# Shaping a minibinder against a DUF3592 protein

The starting design is a 73-residue minibinder that lays its first strand and first helix against the target, a DUF3592 domain-containing protein from Chlorobium phaeovibrioides.

Target sequence: MVWRPPHTAFLKKWLKAFLVSPGVLFTAGYLLCYLAATLSLSMGFKTALTRSFEKKTDSALILSVESLHADPSLNSITLSTVQITPAGTDRANGTGSLSIASLKVPCPDLLLFPLNKATLESSAESLSGTILEQWARYQ

Starting design: GLELDFNLNIPPSEESLRFADFVIGLIRDFLSQQVSPGDQDKLDAVVAKIRDAKEKAERSGEPQTVTARFVAD

Folding the sequences together gives this model.
Amino acid sequence: MVWRPPHTAFLKKWLKAFLVSPGVLFTAGYLLCYLAATLSLSMGFKTALTRSFEKKTDSALILSVESLHADPSLNSITLSTVQITPAGTDRANGTGSLSIASLKVPCPDLLLFPLNKATLESSAESLSGTILEQWARYQ
Amino acid sequence: GLELDFNLNIPPSEESLRFADFVIGLIRDFLSQQVSPGDQDKLDAVVAKIRDAKEKAERSGEPQTVTARFVAD
Repeated sequence: MVWRPPHTAFLKKWLKAFLVSPGVLFTAGYLLCYLAATLSLSMGFKTALTRSFEKKTDSALILSVESLHADPSLNSITLSTVQITPAGTDRANGTGSLSIASLKVPCPDLLLFPLNKATLESSAESLSGTILEQWARYQ
Repeated sequence: GLELDFNLNIPPSEESLRFADFVIGLIRDFLSQQVSPGDQDKLDAVVAKIRDAKEKAERSGEPQTVTARFVAD
């Protein structure tokens, strides 16, 4: 007589095999990497970028970024609602500001950000330096 | 790609003109490196629009406002 295992036992075993299958593990690993990268952008990179920008401009310009997230490729990031505003006593004069709704920048070391704070800070310094290249040149 | 949507007010003050020059340089040197050659003409048009508004603000003495939208294909 072929005895079938109880439906609950079979389902549990099948569910375990499914949850550890190569396809599911790869997908879960990708989602974990994406979430870790996006979190490191919000908690570390944003602050490092803003600090570097302020330092390089002697507080002449203020950088504000509403949100950052990793792109699905995990080698670039998207900055949402980037604002660059001149600081000064006459801000109420309606001095212009630059507002960028969406800015996509290459970030090849993005996956290292959760693991290596020095790499995160170096990438933020590089980005702020690239953005401010013309500001330094204008002076 | 690159998505740029901005509203820039350029009064004829030295600070605002310096900022306008910074924005022009940022678009030409940093953002242009991130678009394909086919989108380069659109980006150049945005730069020309900002430069024209800057020159008009200098000449007329009246504030100028530039709005532009750019989406890379």

The binder's strand runs beside the target's Gly96 to Ser99. Along its helix, Phe19, Phe22 and Phe30 meet a largely hydrophobic surface formed by the target's strands and a helix, while Arg18 lies against the target's Trp135 and Tyr138. Throughout, residues numbered below 50 are the binder's and those above 60 are the target's.

All structures here are computer predictions, and each outcome is calculated from the modelled interface rather than measured. Every variant is built on the running best, initially the starting design, and compared with it.

## 1. What do Asn7Gln and Phe22Asn do?

Asn7, on the strand, grazes the target's Ser97, while Phe22 nestles among Leu61, Ile84, Ile131, Leu132 and Trp135. The pair is computed to be unfavorable. No reliable binding pose emerges, possibly because a small polar amide is a poor substitute for a ring in such greasy surroundings.

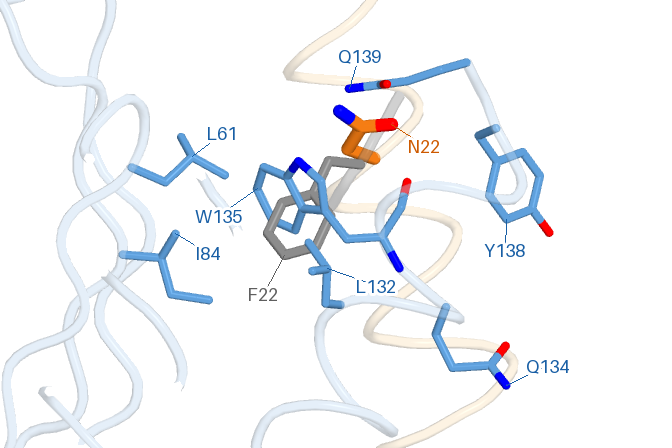
Phe22Asn near Leu61, Ile84, Leu132 and Trp135, with the old side chain gray, the new one orange and the target's residues blue. Throughout, dashed lines are the polar contacts of just the one model drawn; the description keeps to bonds found in a majority of the models.

## 2. How do Arg18Lys, Phe19Trp and Asp29Leu fare?

Arg18 rests on the target's Trp135, Tyr138 and Gln139, Phe19 covers Leu61, Ile84 and Pro86, and Asp29 hydrogen-bonds to Gln134. This variant is computed to be strongly unfavorable. The prediction cannot place it with confidence. Leucine cannot make aspartate's side-chain hydrogen bond, but any of the three substitutions could be responsible.

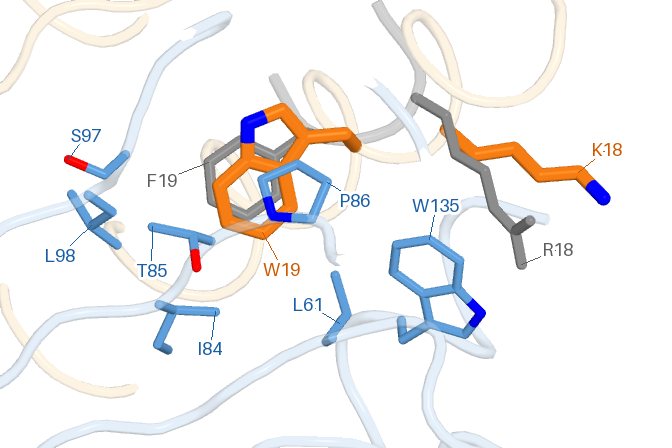
Phe19Trp and Arg18Lys with the target's Leu61, Ile84, Pro86 and Trp135.

## 3. What follows from Phe6Val and Ser16Ala?

Phe6, on the strand, leans on the target's Leu98, and Ser16, on the helix, brushes Thr95. The change is computed to be favorable, and both substitutions enter the running best. Val6 only skims Ser97 and Leu98, and Ala16 has no lasting contact. The contacts do not explain the gain, though valine generally suits strands and alanine helices.

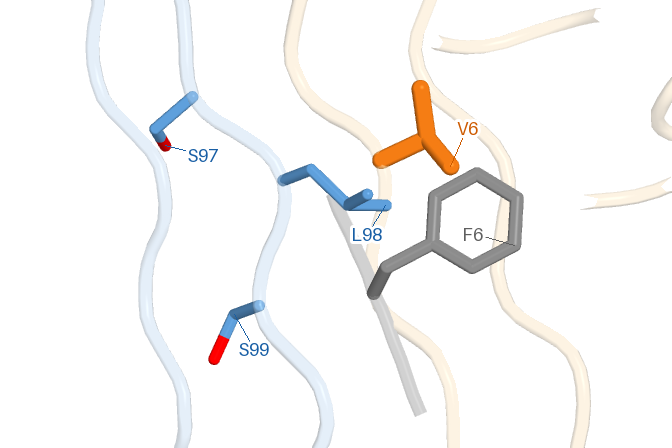
Phe6Val beside the target's Ser97, Leu98 and Ser99.

## 4. What about Phe22Leu, Leu26Trp and Leu31Ala?

Phe22 fills its hydrophobic site by the target's Trp135, Leu26 touches Ile131, and Leu31 touches Ile100. Together the substitutions are computed to be highly unfavorable. No dependable pose results. Shrinking two side chains while greatly enlarging a third may spoil the fit of the helix, even though all remain hydrophobic.

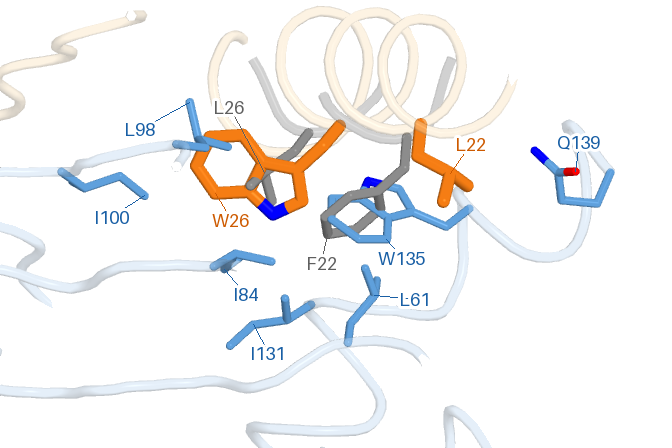
Phe22Leu and Leu26Trp among the target's Ile84, Leu98, Ile100, Ile131 and Trp135.

## 5. Where do Pro11Gly, Phe19Tyr and Phe30Ile lead?

Pro11, in a loop, has no persistent contact. Phe19 sits on the target's Leu61, Ile84 and Pro86, and Phe30 now on Leu103 and Thr130. The result is computed to be unfavorable. Gly11 grazes Ala92 to Gly94, and Tyr19 trades packing on Ile84 for a hydrogen bond to its backbone. Ile30 keeps only Thr130, and Leu26 loses Ile131, so the new bond may not repay the lost packing.

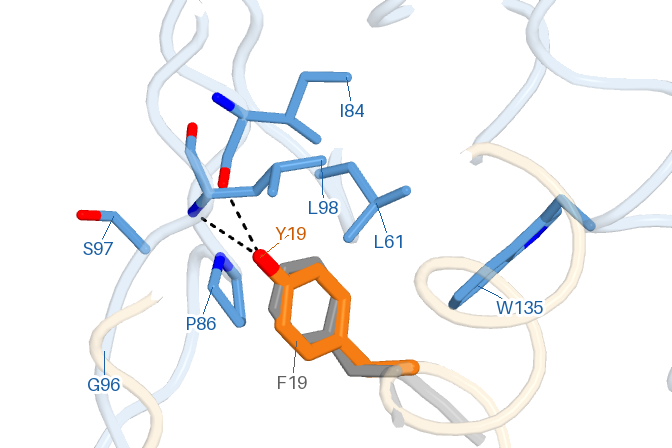
Phe19Tyr with the target's Leu61, Ile84 and Pro86.

## 6. What comes of Asp5Glu, Pro11Asn and Leu26Phe?

Asp5 pairs backbone to backbone with the target's Ser99, Pro11 makes no regular contact, and Leu26 meets Ile131. The combination is computed to be about neutral, so the running best stands. Glu5 keeps the pairing, Asn11 brushes Asn93, and Phe26 spans Leu98, Ile100 and Ile131. Why this wider contact brings no net gain is unclear.

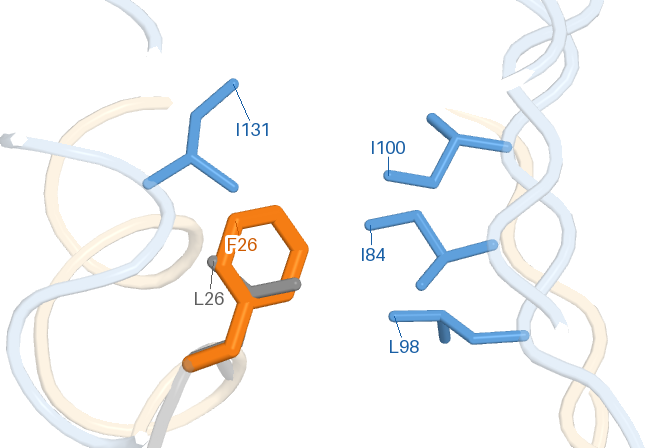
Leu26Phe with the target's Leu98, Ile100 and Ile131.

## 7. What is the effect of Pro11Tyr, Phe19Trp and Val23Ile?

Pro11 is mostly clear of the target, Phe19 lies on Leu61, Ile84 and Pro86, and Val23 touches Leu98. This set is computed to be unfavorable. Tyr11 reaches Gly94, Trp19 adds Thr95, Ile23 keeps Leu98, and Phe30 gains Ile131. However, Arg18 loses Trp135 and Phe22 loses Ile84 and Ile131, suggesting that the added bulk unseats its neighbors.

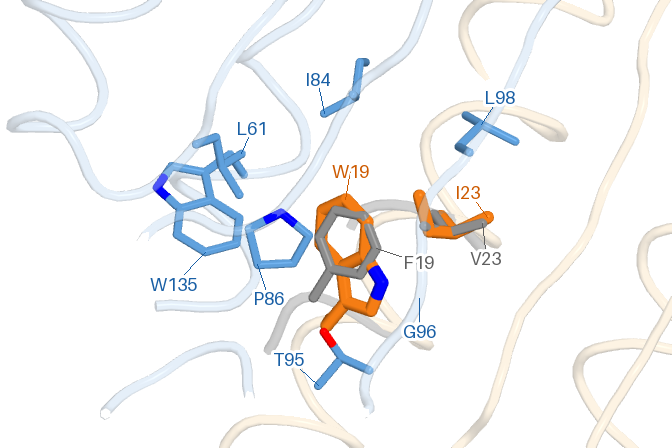
Phe19Trp and Val23Ile near the target's Leu61, Pro86, Thr95 and Leu98.

## 8. How does the design respond to Leu4Phe, Leu26Phe and Asp41Glu?

Leu4, on the strand, contacts the target's Leu98, and Leu26 contacts Ile131. Asp41, in the second helix, has no stable contact. The trio is computed to be strongly favorable and is carried forward. Phe4 settles on Ile100 and Phe26 bridges Leu98, Ile100 and Ile131, while Val23 leaves Leu98 and Glu41 stays off the target. Since Leu26Phe was part of a neutral variant earlier, the gain may come from Phe4 or from both rings covering Ile100 together.

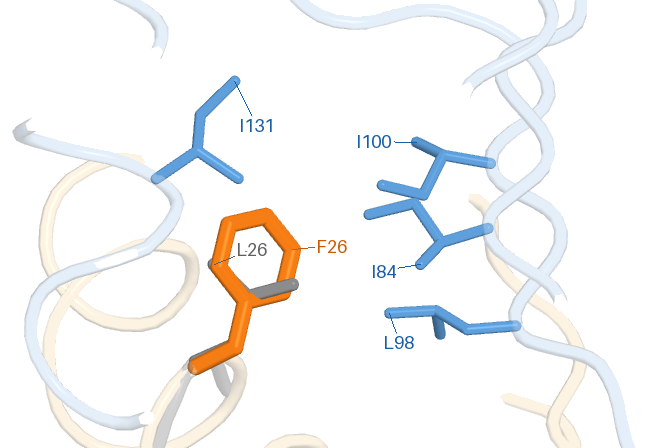
Leu26Phe alongside the target's Ile84, Leu98, Ile100 and Ile131.

## 9. What happens with Phe4Trp and Phe22Met?

Phe4 rests on the target's Ile100, and Phe22 on Leu61, Ile84, Ile131, Leu132 and Trp135. These substitutions are computed to be very unfavorable. Trp4 holds Ile100, but Met22 reaches only Trp135 and Gln139. Despite new packing by Phe19, Val23 and Phe26, Arg18 loses Trp135 and Asn9 loses its backbone bond to Thr95. As with asparagine and leucine, the missing ring at 22 is a plausible cause.

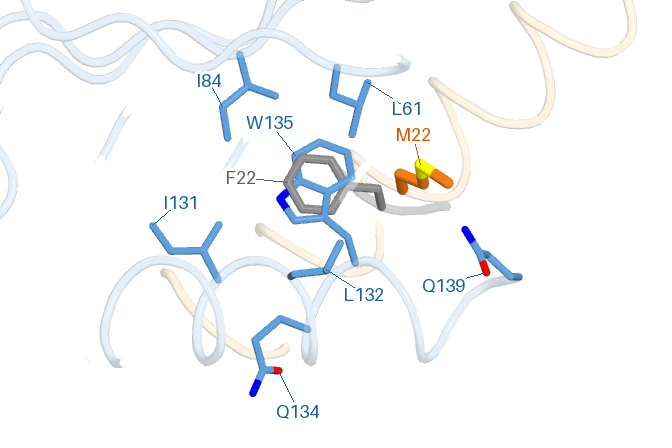
Phe22Met with the target's Ile84, Ile131, Leu132, Trp135 and Gln139.

## 10. What do Pro11Lys and Phe30Leu bring?

Pro11 now touches the target's Gly94, and Phe30 spreads over Leu103, Val105, Thr130 and Ile131. The variant is computed to be unfavorable. Lys11 hydrogen-bonds to the backbone of Asn93, but Leu30 retains only Leu103, and Leu8 leaves Gly96. Leucine is probably too short to bridge the target's strand and helix.

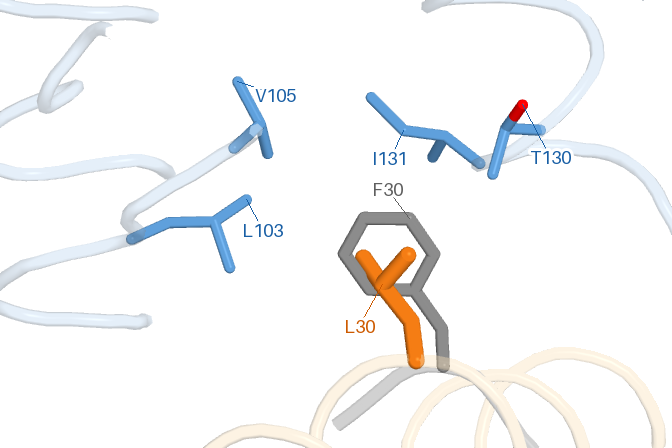
Phe30Leu facing the target's Leu103, Val105, Thr130 and Ile131.

## 11. How do Arg18Asn and Phe19Leu play out?

Arg18 lies on the target's Trp135 and Tyr138 and hydrogen-bonds to both backbones. Phe19 covers Leu61, Ile84, Pro86 and Gly96. The pair is computed to be markedly unfavorable. Asn18 merely brushes Tyr138 and Gln139, and Leu19 keeps only Pro86. Both smaller side chains seem to fall short of their former partners.

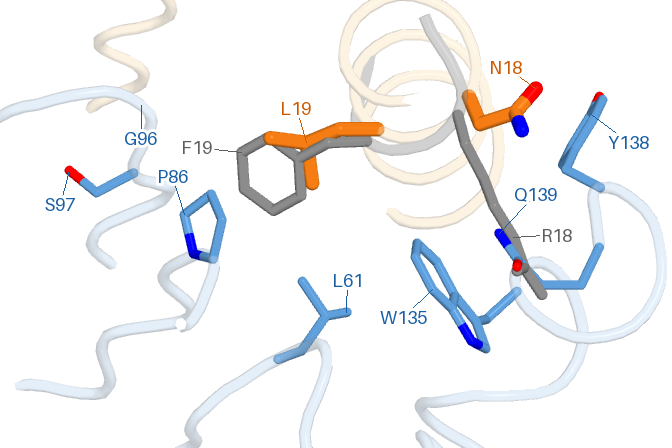
Phe19Leu and Arg18Asn near the target's Leu61, Pro86, Trp135 and Tyr138.

## 12. What results from Asp5Gly, Arg18Phe and Phe19Val?

Asp5 pairs with the backbone of the target's Ser99, Arg18 engages Trp135 and Tyr138, and Phe19 occupies the patch around Pro86. This change is computed to be strongly unfavorable. Its pose is too uncertain to read. Glycine may loosen the strand, phenylalanine lacks arginine's hydrogen-bond donors, and valine offers much less surface than a ring.

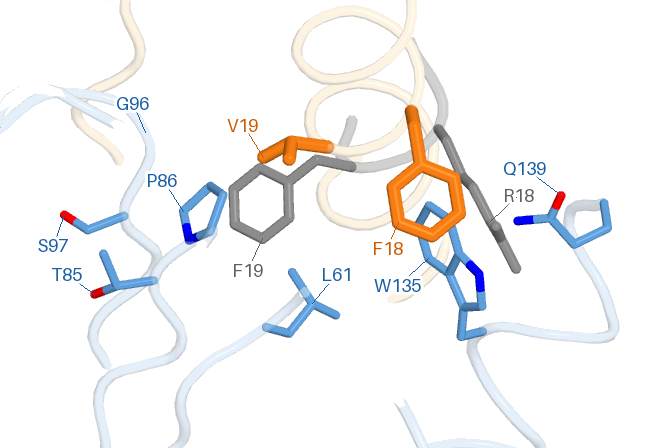
Phe19Val and Arg18Phe with the target's Leu61, Pro86 and Trp135.

## 13. What do Asp21Leu, Phe30Ile and Leu31Phe change?

Asp21 touches the target's Tyr138, Leu31 touches Ile100, and Phe30 spans Leu103, Val105, Thr130 and Ile131. The three are computed to be highly unfavorable. Leu21 keeps Tyr138, Phe31 adds Leu103 and Phe19 gains Trp135, but Ile30 only grazes Leu103 and Thr130. Asp29 also comes near the target's like-charged Glu133. Lost packing at 30 and charge repulsion may both contribute.

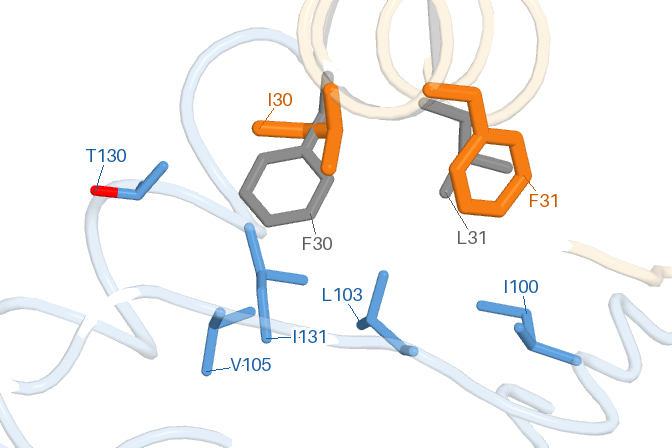
Phe30Ile and Leu31Phe by the target's Ile100, Leu103, Val105 and Thr130.

## 14. How do Leu2Gln, Asn9Leu and Phe26Met compare?

Leu2 skims the target's Ile100 and Ser102, Asn9 both touches Thr95 and pairs with its backbone, and Phe26 covers Leu98, Ile100 and Ile131. The outcome is computed to be unfavorable. Gln2 bonds to the backbone of Ser102 and Phe4 gains Leu98. Yet Leu9 keeps only the backbone pairing, Met26 misses Ile100, and Leu8 loses Gly96, so thinner packing is a likely reason.

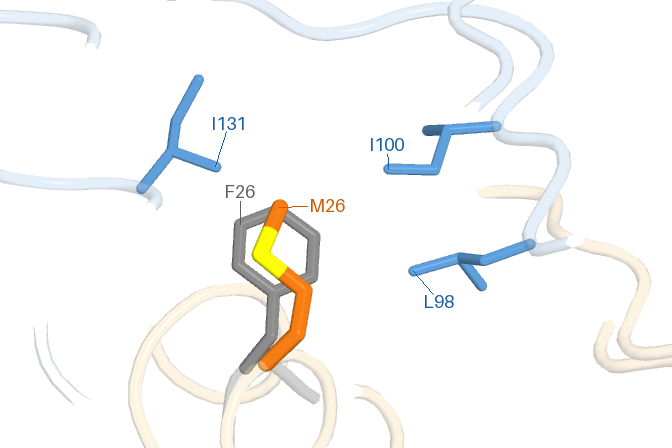
Phe26Met with the target's Leu98, Ile100 and Ile131.

## 15. What is the result of Asp5Glu, Pro11Asn and Val23Asn?

Asp5 pairs with the target's Ser99, Pro11 touches Gly94, and Val23 has no lasting contact. This variant is computed to be favorable and becomes the running best. Glu5 preserves the pairing, Asn11 lets go of Gly94, Asn23 brushes Leu98, and Leu8 leaves Gly96. These contacts offer no clear explanation. The first two substitutions appeared in the neutral variant too, but on a different background, so Asn23 cannot be singled out.

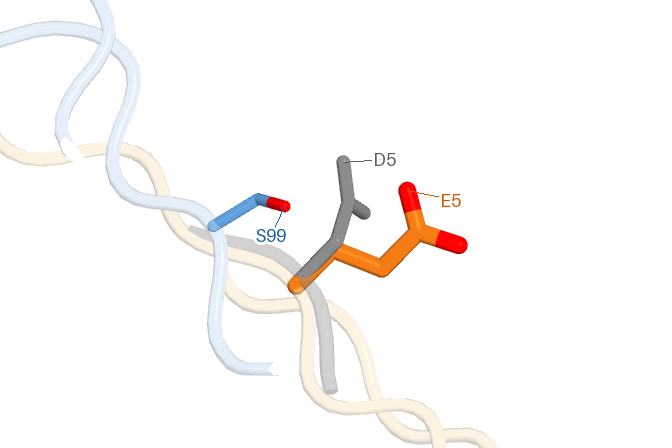
Asp5Glu beside the target's Ser99.

## 16. Where do Leu2Val and Arg18Gln leave the design?

Leu2 lightly touches the target's Ile100 and Ser102. Arg18 lies on Trp135 and Tyr138 and hydrogen-bonds to the backbone of Trp135. The substitutions are computed to be unfavorable. Val2 grazes only Ser102, and Asn9 gains a bond to the backbone of Gly94. Gln18 keeps the packing but loses the hydrogen bond, which may depend on arginine's long reach and guanidinium group.

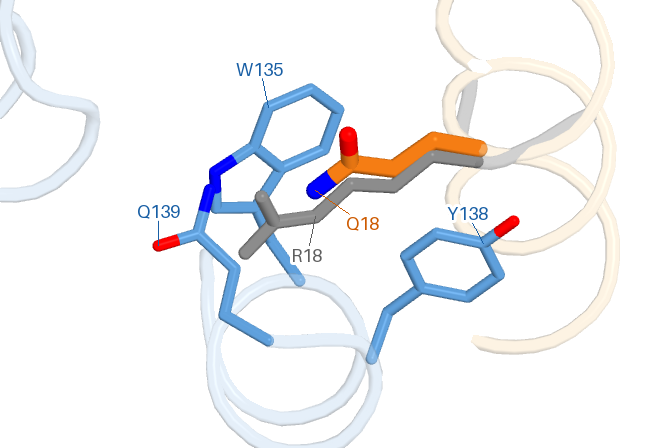
Arg18Gln with the target's Trp135, Tyr138 and Gln139.

## What this target wants from a binder

The best design overall is variant 15, which carries Leu4Phe, Asp5Glu, Phe6Val, Pro11Asn, Ser16Ala, Val23Asn, Leu26Phe and Asp41Glu. It is computed to be far more favorable than the start, and its interface is predicted with confidence.

Final design: GLEFEVNLNINPSEEALRFADFNIGFIRDFLSQQVSPGDQEKLDAVVAKIRDAKEKAERSGEPQTVTARFVAD

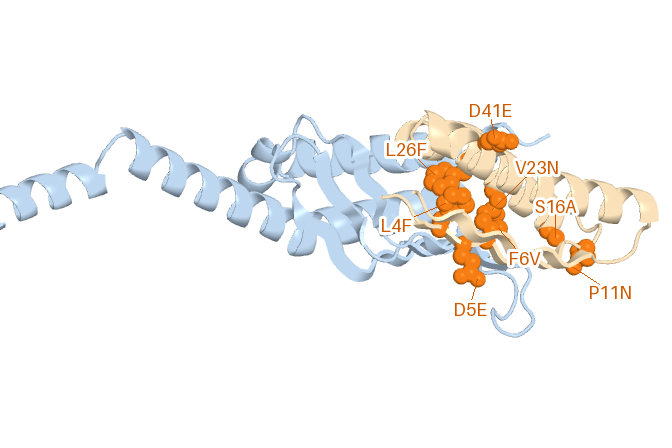
The whole final complex, with the target pale blue, the binder pale orange and the side chains that differ from the start as orange spheres.

The predictions favor a strand that pairs along the target's edge, with binder positions 3, 5, 7 and 9 making backbone hydrogen bonds to Ala101, Ser99, Ser97 and Thr95. Beside it they favor a row of phenylalanines on the helix: Phe19 over the target's Leu61, Ile84 and Pro86, Phe22 against Ile84, Ile131, Leu132 and Trp135, Phe26 across Leu98, Ile100 and Ile131, and Phe30 on Leu103, Val105 and Thr130. The binder's Phe4 and Leu31 add cover over Ile100.

Polar side chains are favored at the rim, where Arg18 bonds to the backbone of the target's Trp135, Asp29 to Gln134, and Gln34 to the backbone of Lys104.

The predictions argue against replacing Arg18, against trading the rings at 19, 22, 26 or 30 for non-aromatic side chains, and against enlarging those at 19 or 26. Because substitutions always came in groups, these lessons rest on patterns across variants rather than on any single substitution.